# Antibody Fv design against a bacterial PIN family putative toxin

Target, a bacterial putative toxin-antitoxin system toxin component of the PIN family: MAKIVIDANVLISAAYGGVPLDAVSRAFSTGEVFLSPSVIEEIDATIRRLSSKIGEEKTGYLLTLWKRFQSHCTILLPREKAAICRDPKDDAYLHLCIAARADFLVTGDKDLLAVHPGSVAVLPVGLKIVTPRRFLELPRNR

Starting Fv, with its heavy chain (HC) and light chain (LC) each numbered sequentially: VH: EVQLLESGGGLVQPGGSLRLSCAASGFTISSADMNWVRQAPGKGLEWVSSISSSGGSTYYADSVKGRFTISRDNSKNTLYLQMNSLRAEDTAVYYCAGFMIGKLHEVWGQGTTVTVSS VL: DIQMTQSPSSLSASVGDRVTITCRSSQRKYFVFNWYQQKPGKAPKLLIFVAISLQSGVPSRFRGSGSETDFTLTISGLQPEDSATYYCQQEYLFTSTFGGGTKVEIK

In silico complex, binder last:
Amino acid sequence: MAKIVIDANVLISAAYGGVPLDAVSRAFSTGEVFLSPSVIEEIDATIRRLSSKIGEEKTGYLLTLWKRFQSHCTILLPREKAAICRDPKDDAYLHLCIAARADFLVTGDKDLLAVHPGSVAVLPVGLKIVTPRRFLELPRNR
Amino acid sequence: EVQLLESGGGLVQPGGSLRLSCAASGFTISSADMNWVRQAPGKGLEWVSSISSSGGSTYYADSVKGRFTISRDNSKNTLYLQMNSLRAEDTAVYYCAGFMIGKLHEVWGQGTTVTVSS
Amino acid sequence: DIQMTQSPSSLSASVGDRVTITCRSSQRKYFVFNWYQQKPGKAPKLLIFVAISLQSGVPSRFRGSGSETDFTLTISGLQPEDSATYYCQQEYLFTSTFGGGTKVEIK
């Protein structure tokens, strides 16, 4: 069963359906999805930043969807705090990948996608950092 | 083991009052959004009330608003539903349900039966 | 006032059949849609969350689909243990509404 981390923008994009929703659904049905307190805070902050732009009704929908996704995740407390990415906020996802011994990080973020796991000694050896579309193209049973 | 166990159901006359309890074990009730859902005999599910994990905001279906009060006692790890001004249409099995972060995502109790009859 | 119209109210089918249950919302709002299974004398069990996501341990013969106000639960290759009543649910923040239910019986 694959161990999967999903970034905030993919989870938020799932609210609008399409490839992000299909990828998230695949992740929950075929694998184990992880969160950490730091990743939860980042997703909460991302929804708050959007709230003034998308209005009260859509914000409530995103919060409802986020609550439902959170209830299906496994919570871990990463110990690793190494700086890896240009943007420190992205490091929380990689720290979670280390703690979970993740097989996949599903993201559209170019900074995360530019990370080569084999060139970062602390990252899991088999970690694949992929877009939602690339994730859907991979075999379902790994 | 994560469990929810409802109690306090029974027979009550119209206009009467009853308090339901839902004891949680294996998790901390304040870490979950808690709900009451009822099912009248031979009928479908009806959401009744919710209390949020973060600050205890309360929510009610229009059919019970003003008559029912949801609350929790964190020291006893117990959810309550105070039901006042009971009506025949409140007759149902009452379930409590918790929605929490983590693999335990959703837990339902076995239900407790409330009968409102003269 | 939000209403969920679920159809059919009951159906009877044979083992191996494909069955389809639909749920329609009375409003065009942003809602999270879920599907539950309930067997007699038991509490409801979540099958599908967020329209299409299978709950852990639910067989792949169950599939959710749909968008906006029209949602569908499909069971492909009906099994004896699928005899139950199925409910759609829509939720927004801390409130929700259930459909009227669909009783699925095996011939």

All structures, and all verdicts on whether a mutation strengthens, weakens or maintains binding, are computed rather than measured.

## Step 1: LC Leu93Lys

LC Leu93Lys, in CDR-L3, ranks lower than the starting design. The leucine rests against target Gly60 and Leu63, while its backbone hydrogen-bonds to target Thr64 and Lys67. Lysine loses the Leu63 and Lys67 contacts, perhaps because its charge suits neither a hydrophobic neighbour nor another lysine. A new salt bridge from LC Lys29 to target Glu57 does not make up the difference.

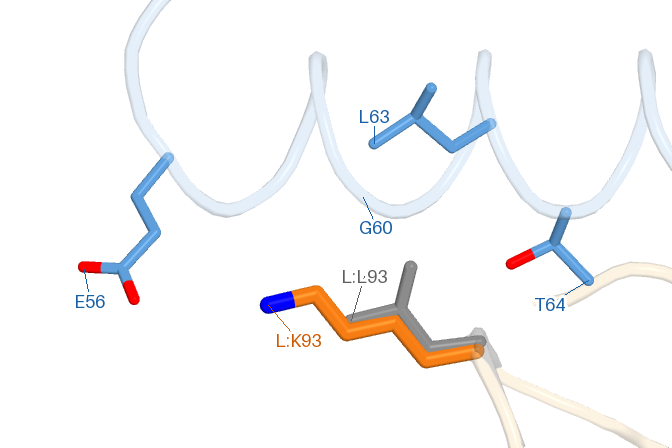
LC Leu93Lys, with the old side chain in gray, the new one in orange, and target Glu56, Gly60, Leu63 and Thr64 in blue. Throughout, dashed lines are the polar contacts of just the one model drawn; the description keeps to bonds found in a majority of the models.

## Step 2: LC Tyr92Trp

LC Tyr92Trp, also in CDR-L3, comes out about level, so tyrosine stays. Tyrosine lies against target Glu57, Gly60 and Tyr61 and hydrogen-bonds to the backbone of Glu56 and Glu57. Tryptophan covers Glu56 in place of Tyr61 and keeps the bond to Glu57. Either aromatic hydrogen-bond donor seems to suit this stretch of helix.

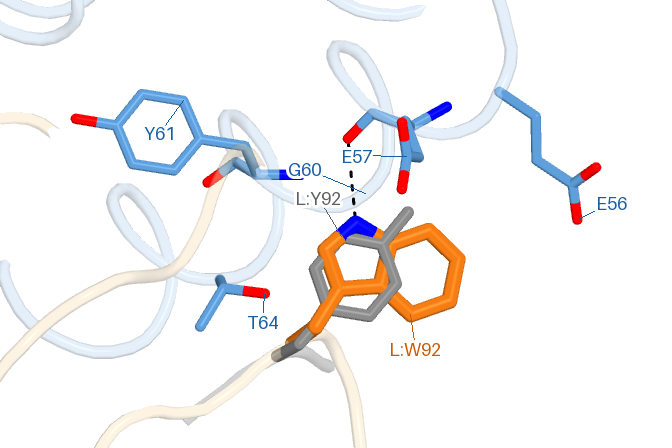
LC Tyr92Trp with target Glu56, Glu57, Gly60, Tyr61 and Thr64.

## Step 3: HC His105Leu

HC His105Leu, in CDR-H3, is expected to hurt badly. Histidine sits against target Ser71 and His72, whereas leucine finds no lasting partner. Packing also disappears between HC Ile101 and target Gln70, LC Val50 and target Arg68, and LC Tyr92 and target Tyr61. The flat, polar ring may therefore help seat both chains.

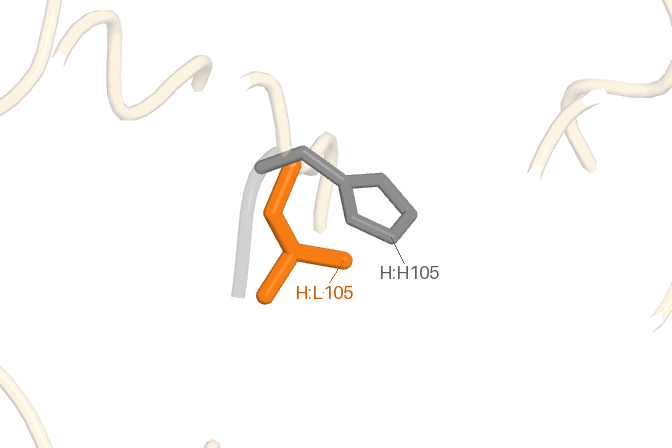
HC His105Leu, with the old binder overlaid on the new pose and no target residue near enough to draw.

## Step 4: LC Leu93Asn

With LC Leu93Asn, the design comes out behind in the prediction. Of the leucine's contacts, only the backbone hydrogen bond to target Thr64 survives. Like lysine, the polar asparagine gives up target Leu63 and Lys67, suggesting that hydrophobic packing here also holds the loop's backbone in place.

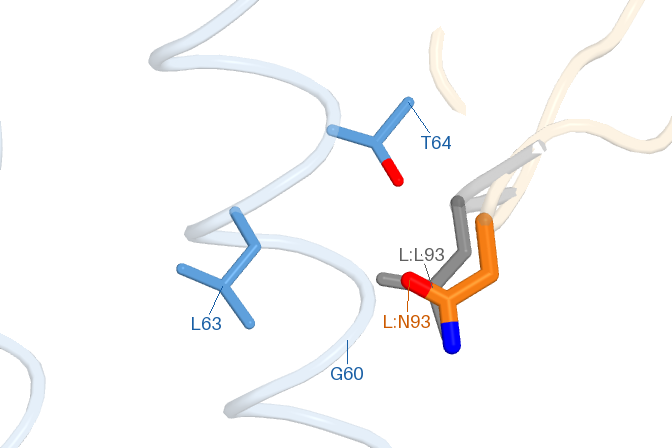
LC Leu93Asn beside target Gly60, Leu63 and Thr64.

## Step 5: HC Asp33Asn + LC Tyr30Leu

HC Asp33Asn + LC Tyr30Leu, in CDR-H1 and CDR-L1, is far inferior by the score. The first mutation removes the charge that pairs with target Lys67, and the second removes a ring lying against target Glu57, Lys58 and Tyr61. The variant cannot be placed reliably on the target, and either loss, or both, could be responsible.

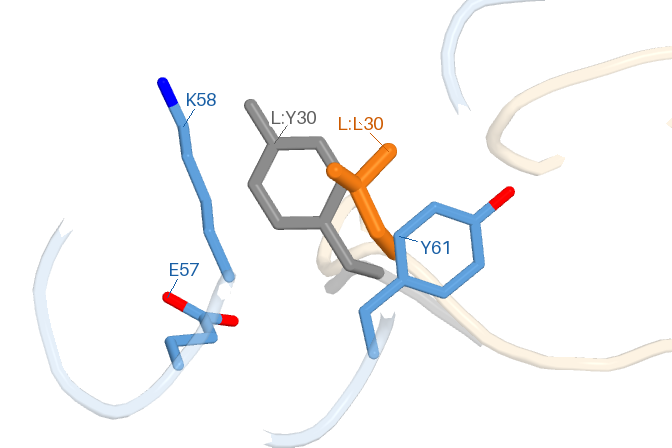
LC Tyr30Leu, overlaid on the earlier design's pose, with target Glu57, Lys58 and Tyr61.

## Step 6: LC Val32Asp

LC Val32Asp, in CDR-L1, is expected to reduce affinity sharply. Valine nestles among target Tyr61, Thr64 and Leu65, a largely nonpolar patch of helix. With aspartate, no dependable binding arrangement emerges, probably because burying a carboxylate there strips away its water at too high a cost.

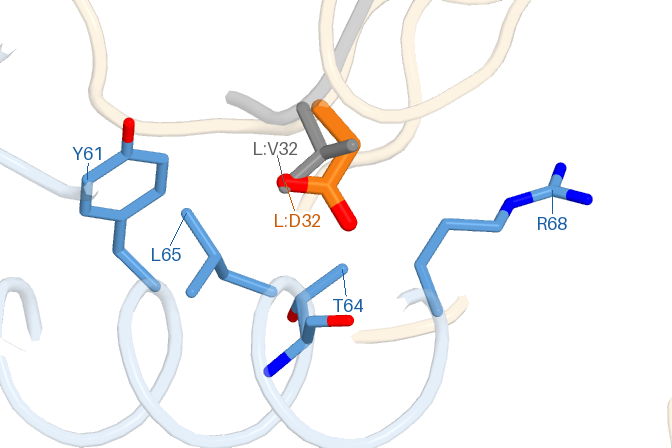
LC Val32Asp, set onto the earlier design's pose, with target Tyr61, Thr64, Leu65 and Arg68.

## Step 7: LC Tyr30Asp + LC Leu93Asp

The pair LC Tyr30Asp + LC Leu93Asp ranks much lower. Short acids replace the side chains that cover target Tyr61 and Leu63, and the Fv's position becomes uncertain. Lost packing is a plausible cause, and LC Asp30 may also repel target Glu57, but the effects of the two mutations cannot be separated.

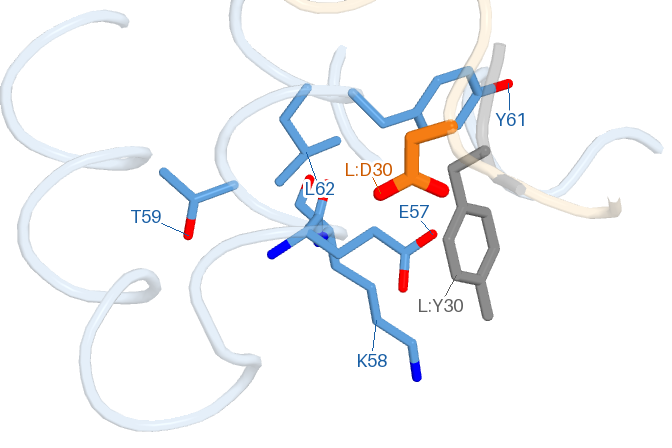
LC Tyr30Asp, superimposed on the earlier design's pose, with target Glu57, Lys58, Thr59, Tyr61 and Leu62.

## Step 8: LC Phe31Val

LC Phe31Val, in CDR-L1, leaves the prediction essentially unchanged, and the starting design remains the best design so far. Both side chains only graze target Tyr61, so removing this ring apparently sacrifices little, even though its neighbours in the loop are closely engaged.

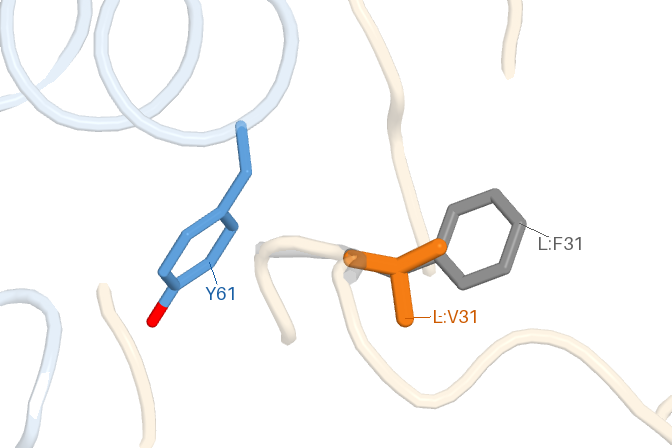
LC Phe31Val next to target Tyr61.

## Step 9: LC Ile52Ala

LC Ile52Ala, in CDR-L2, comes out ahead in the prediction and is carried forward. Isoleucine presses on target Leu21 and Ser25, with a backbone hydrogen bond to Ser25, while alanine merely brushes Ser25 and Ser29. However, LC Leu54 now gains both packing and a backbone hydrogen bond with target Ser29. The smaller side chain may let the loop settle differently on the helix, so that a neighbour gains more than this position loses.

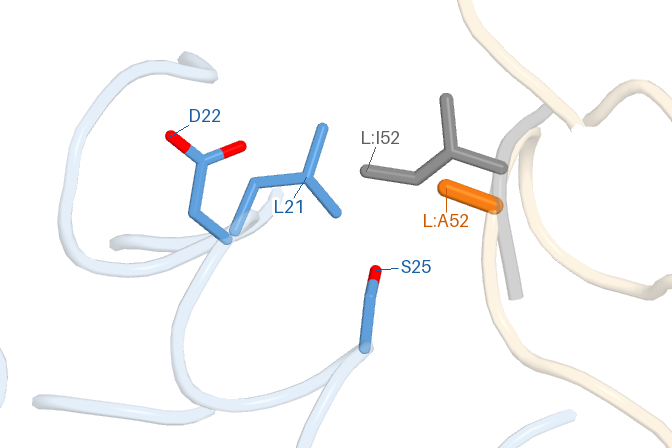
LC Ile52Ala with target Leu21, Asp22 and Ser25.

## Step 10: LC Phe31Tyr

Added to that design, LC Phe31Tyr is expected to enhance affinity, and it is kept. Tyrosine makes only glancing contact with target Tyr61, just as phenylalanine and valine do. The contacts do not explain why the added hydroxyl is favored.

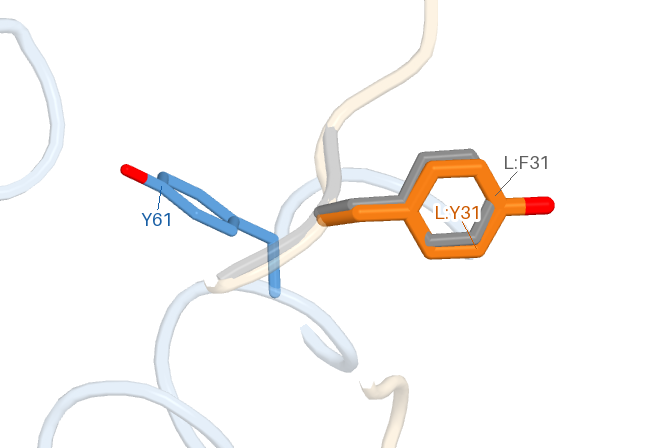
LC Phe31Tyr next to target Tyr61.

## Step 11: HC Phe99Glu

HC Phe99Glu, in CDR-H3, roughly ties with the best design so far and is not adopted. Phenylalanine leans on target Lys67 and Arg68. Glutamate forms salt bridges with both, lies against Arg68 and Ser71, and hydrogen-bonds to Ser71. The cost of desolvating the charges and losing the ring may cancel these attractive-looking gains.

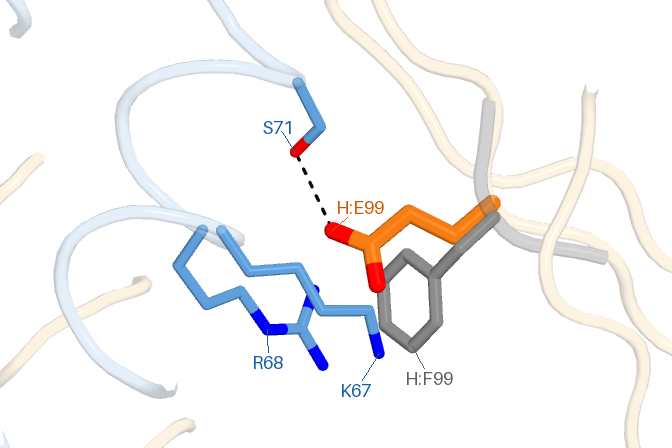
HC Phe99Glu with target Lys67, Arg68 and Ser71.

## Step 12: HC Ser53Arg

HC Ser53Arg, in CDR-H2, is expected neither to help nor to hurt, and serine stays. Neither residue holds a persistent contact with the target, which probably explains why the extra bulk and charge matter so little.

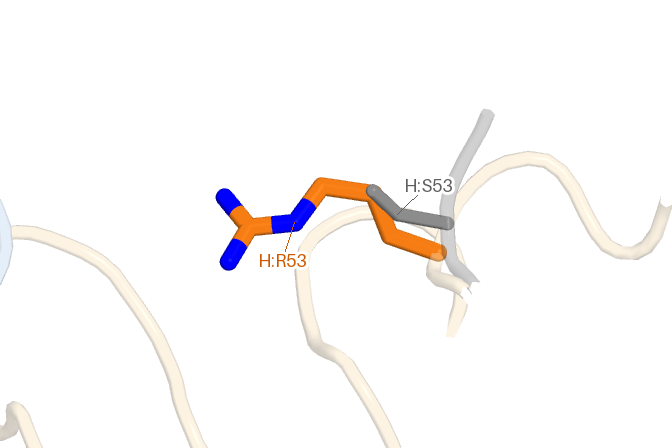
HC Ser53Arg, with no target residue close enough to show.

## Step 13: LC Tyr30Arg + LC Phe49Gln

LC Tyr30Arg + LC Phe49Gln falls far behind in the prediction. Besides the tyrosine ring on target Glu57, Lys58 and Tyr61, it removes a framework phenylalanine that meets target Phe28, Phe69 and His72. The resulting complex is too uncertain to read contacts from. Flexible polar side chains are probably poor substitutes for aromatic packing, though neither mutation is tested alone.

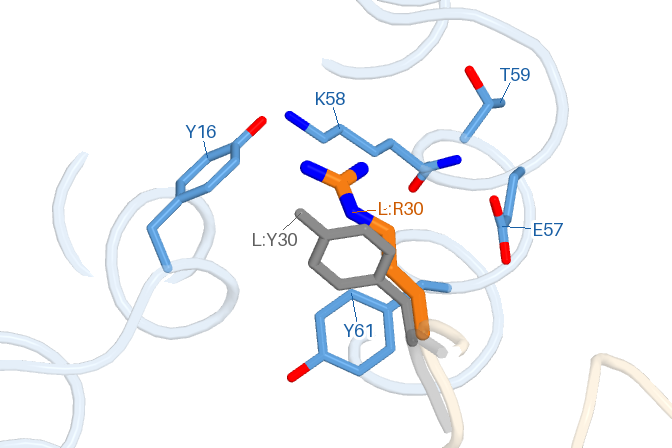
LC Tyr30Arg, overlaid on the earlier design's pose, with target Tyr16, Glu57, Lys58, Thr59 and Tyr61.

## Step 14: HC Leu104Asp + LC Phe94Tyr

HC Leu104Asp + LC Phe94Tyr, in CDR-H3 and CDR-L3, is superior by the score, and both mutations join the best design so far. HC position 104 has no stable target contact before or after, and either ring at LC position 94 only skims target Lys67. Both mutations add polarity, but the contacts do not account for the gain, and neither can be credited alone.

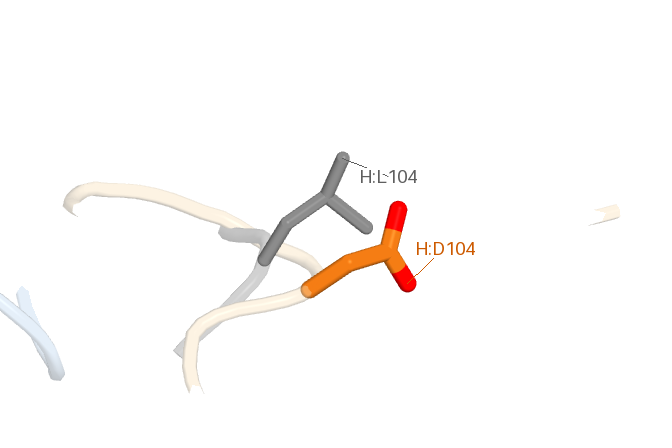
HC Leu104Asp, with no target residue within drawing range.

## Step 15: HC Gly102Ser

HC Gly102Ser, in CDR-H3, ranks about the same and is left out. Glycine shares a backbone-to-backbone hydrogen bond with target Ser71, which becomes only a faint contact with serine. That bond appears to be dispensable.

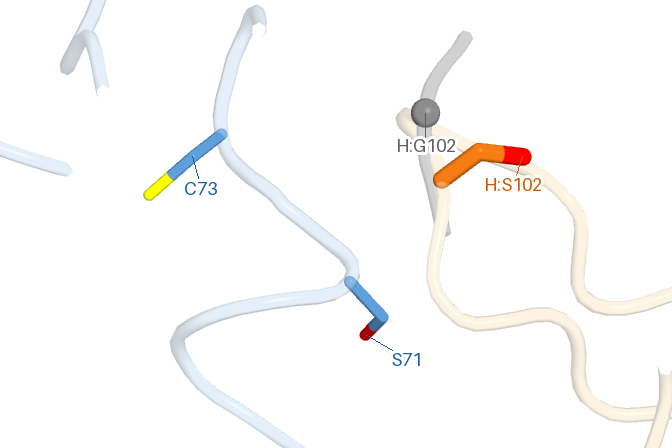
HC Gly102Ser with target Ser71 and Cys73.

## The final design

The best design overall carries HC Leu104Asp + LC Phe31Tyr + LC Ile52Ala + LC Phe94Tyr. It ranks far higher than the start, and its interface is predicted with confidence.

Final sequence: VH: EVQLLESGGGLVQPGGSLRLSCAASGFTISSADMNWVRQAPGKGLEWVSSISSSGGSTYYADSVKGRFTISRDNSKNTLYLQMNSLRAEDTAVYYCAGFMIGKDHEVWGQGTTVTVSS VL: DIQMTQSPSSLSASVGDRVTITCRSSQRKYYVFNWYQQKPGKAPKLLIFVAASLQSGVPSRFRGSGSETDFTLTISGLQPEDSATYYCQQEYLYTSTFGGGTKVEIK

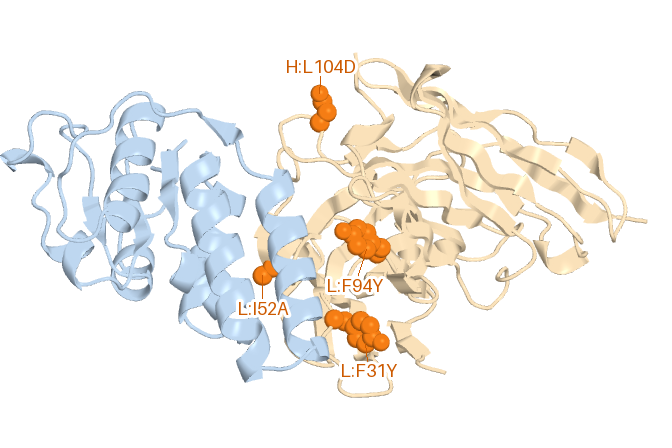
The whole final complex, with the target in pale blue, the binder in pale orange and the side chains that differ from the start as orange spheres.

## What this target wants from a binder

The predictions favor aromatic and nonpolar side chains along the target helix from Glu56 to His72. LC Val32 fits target Tyr61, Thr64 and Leu65, LC Leu93 covers target Gly60 and Leu63, and LC position 92 accepts tyrosine or tryptophan. Against target Ser71 and His72, histidine at HC position 105 is strongly preferred to leucine. The rings of LC Tyr30 and LC Phe49 also look worth keeping, although that evidence comes only from paired mutations.

The modelled polar contacts centre on target Arg68, which forms salt bridges with HC Glu106 and LC Glu91 and hydrogen bonds with LC Tyr36 and LC Gln89, none of them mutated here. HC Asp33 pairs with target Lys67, and a further acid at HC position 99 brings no clear benefit.

Around this core, the predictions favor a small alanine at LC position 52, with LC Leu54 reaching target Ser29. They also favor LC Tyr31, and HC Asp104 together with LC Tyr94. The main things to avoid are losing HC His105 and putting charged or small polar residues at the light chain's packing positions, most clearly LC Val32 and LC Leu93.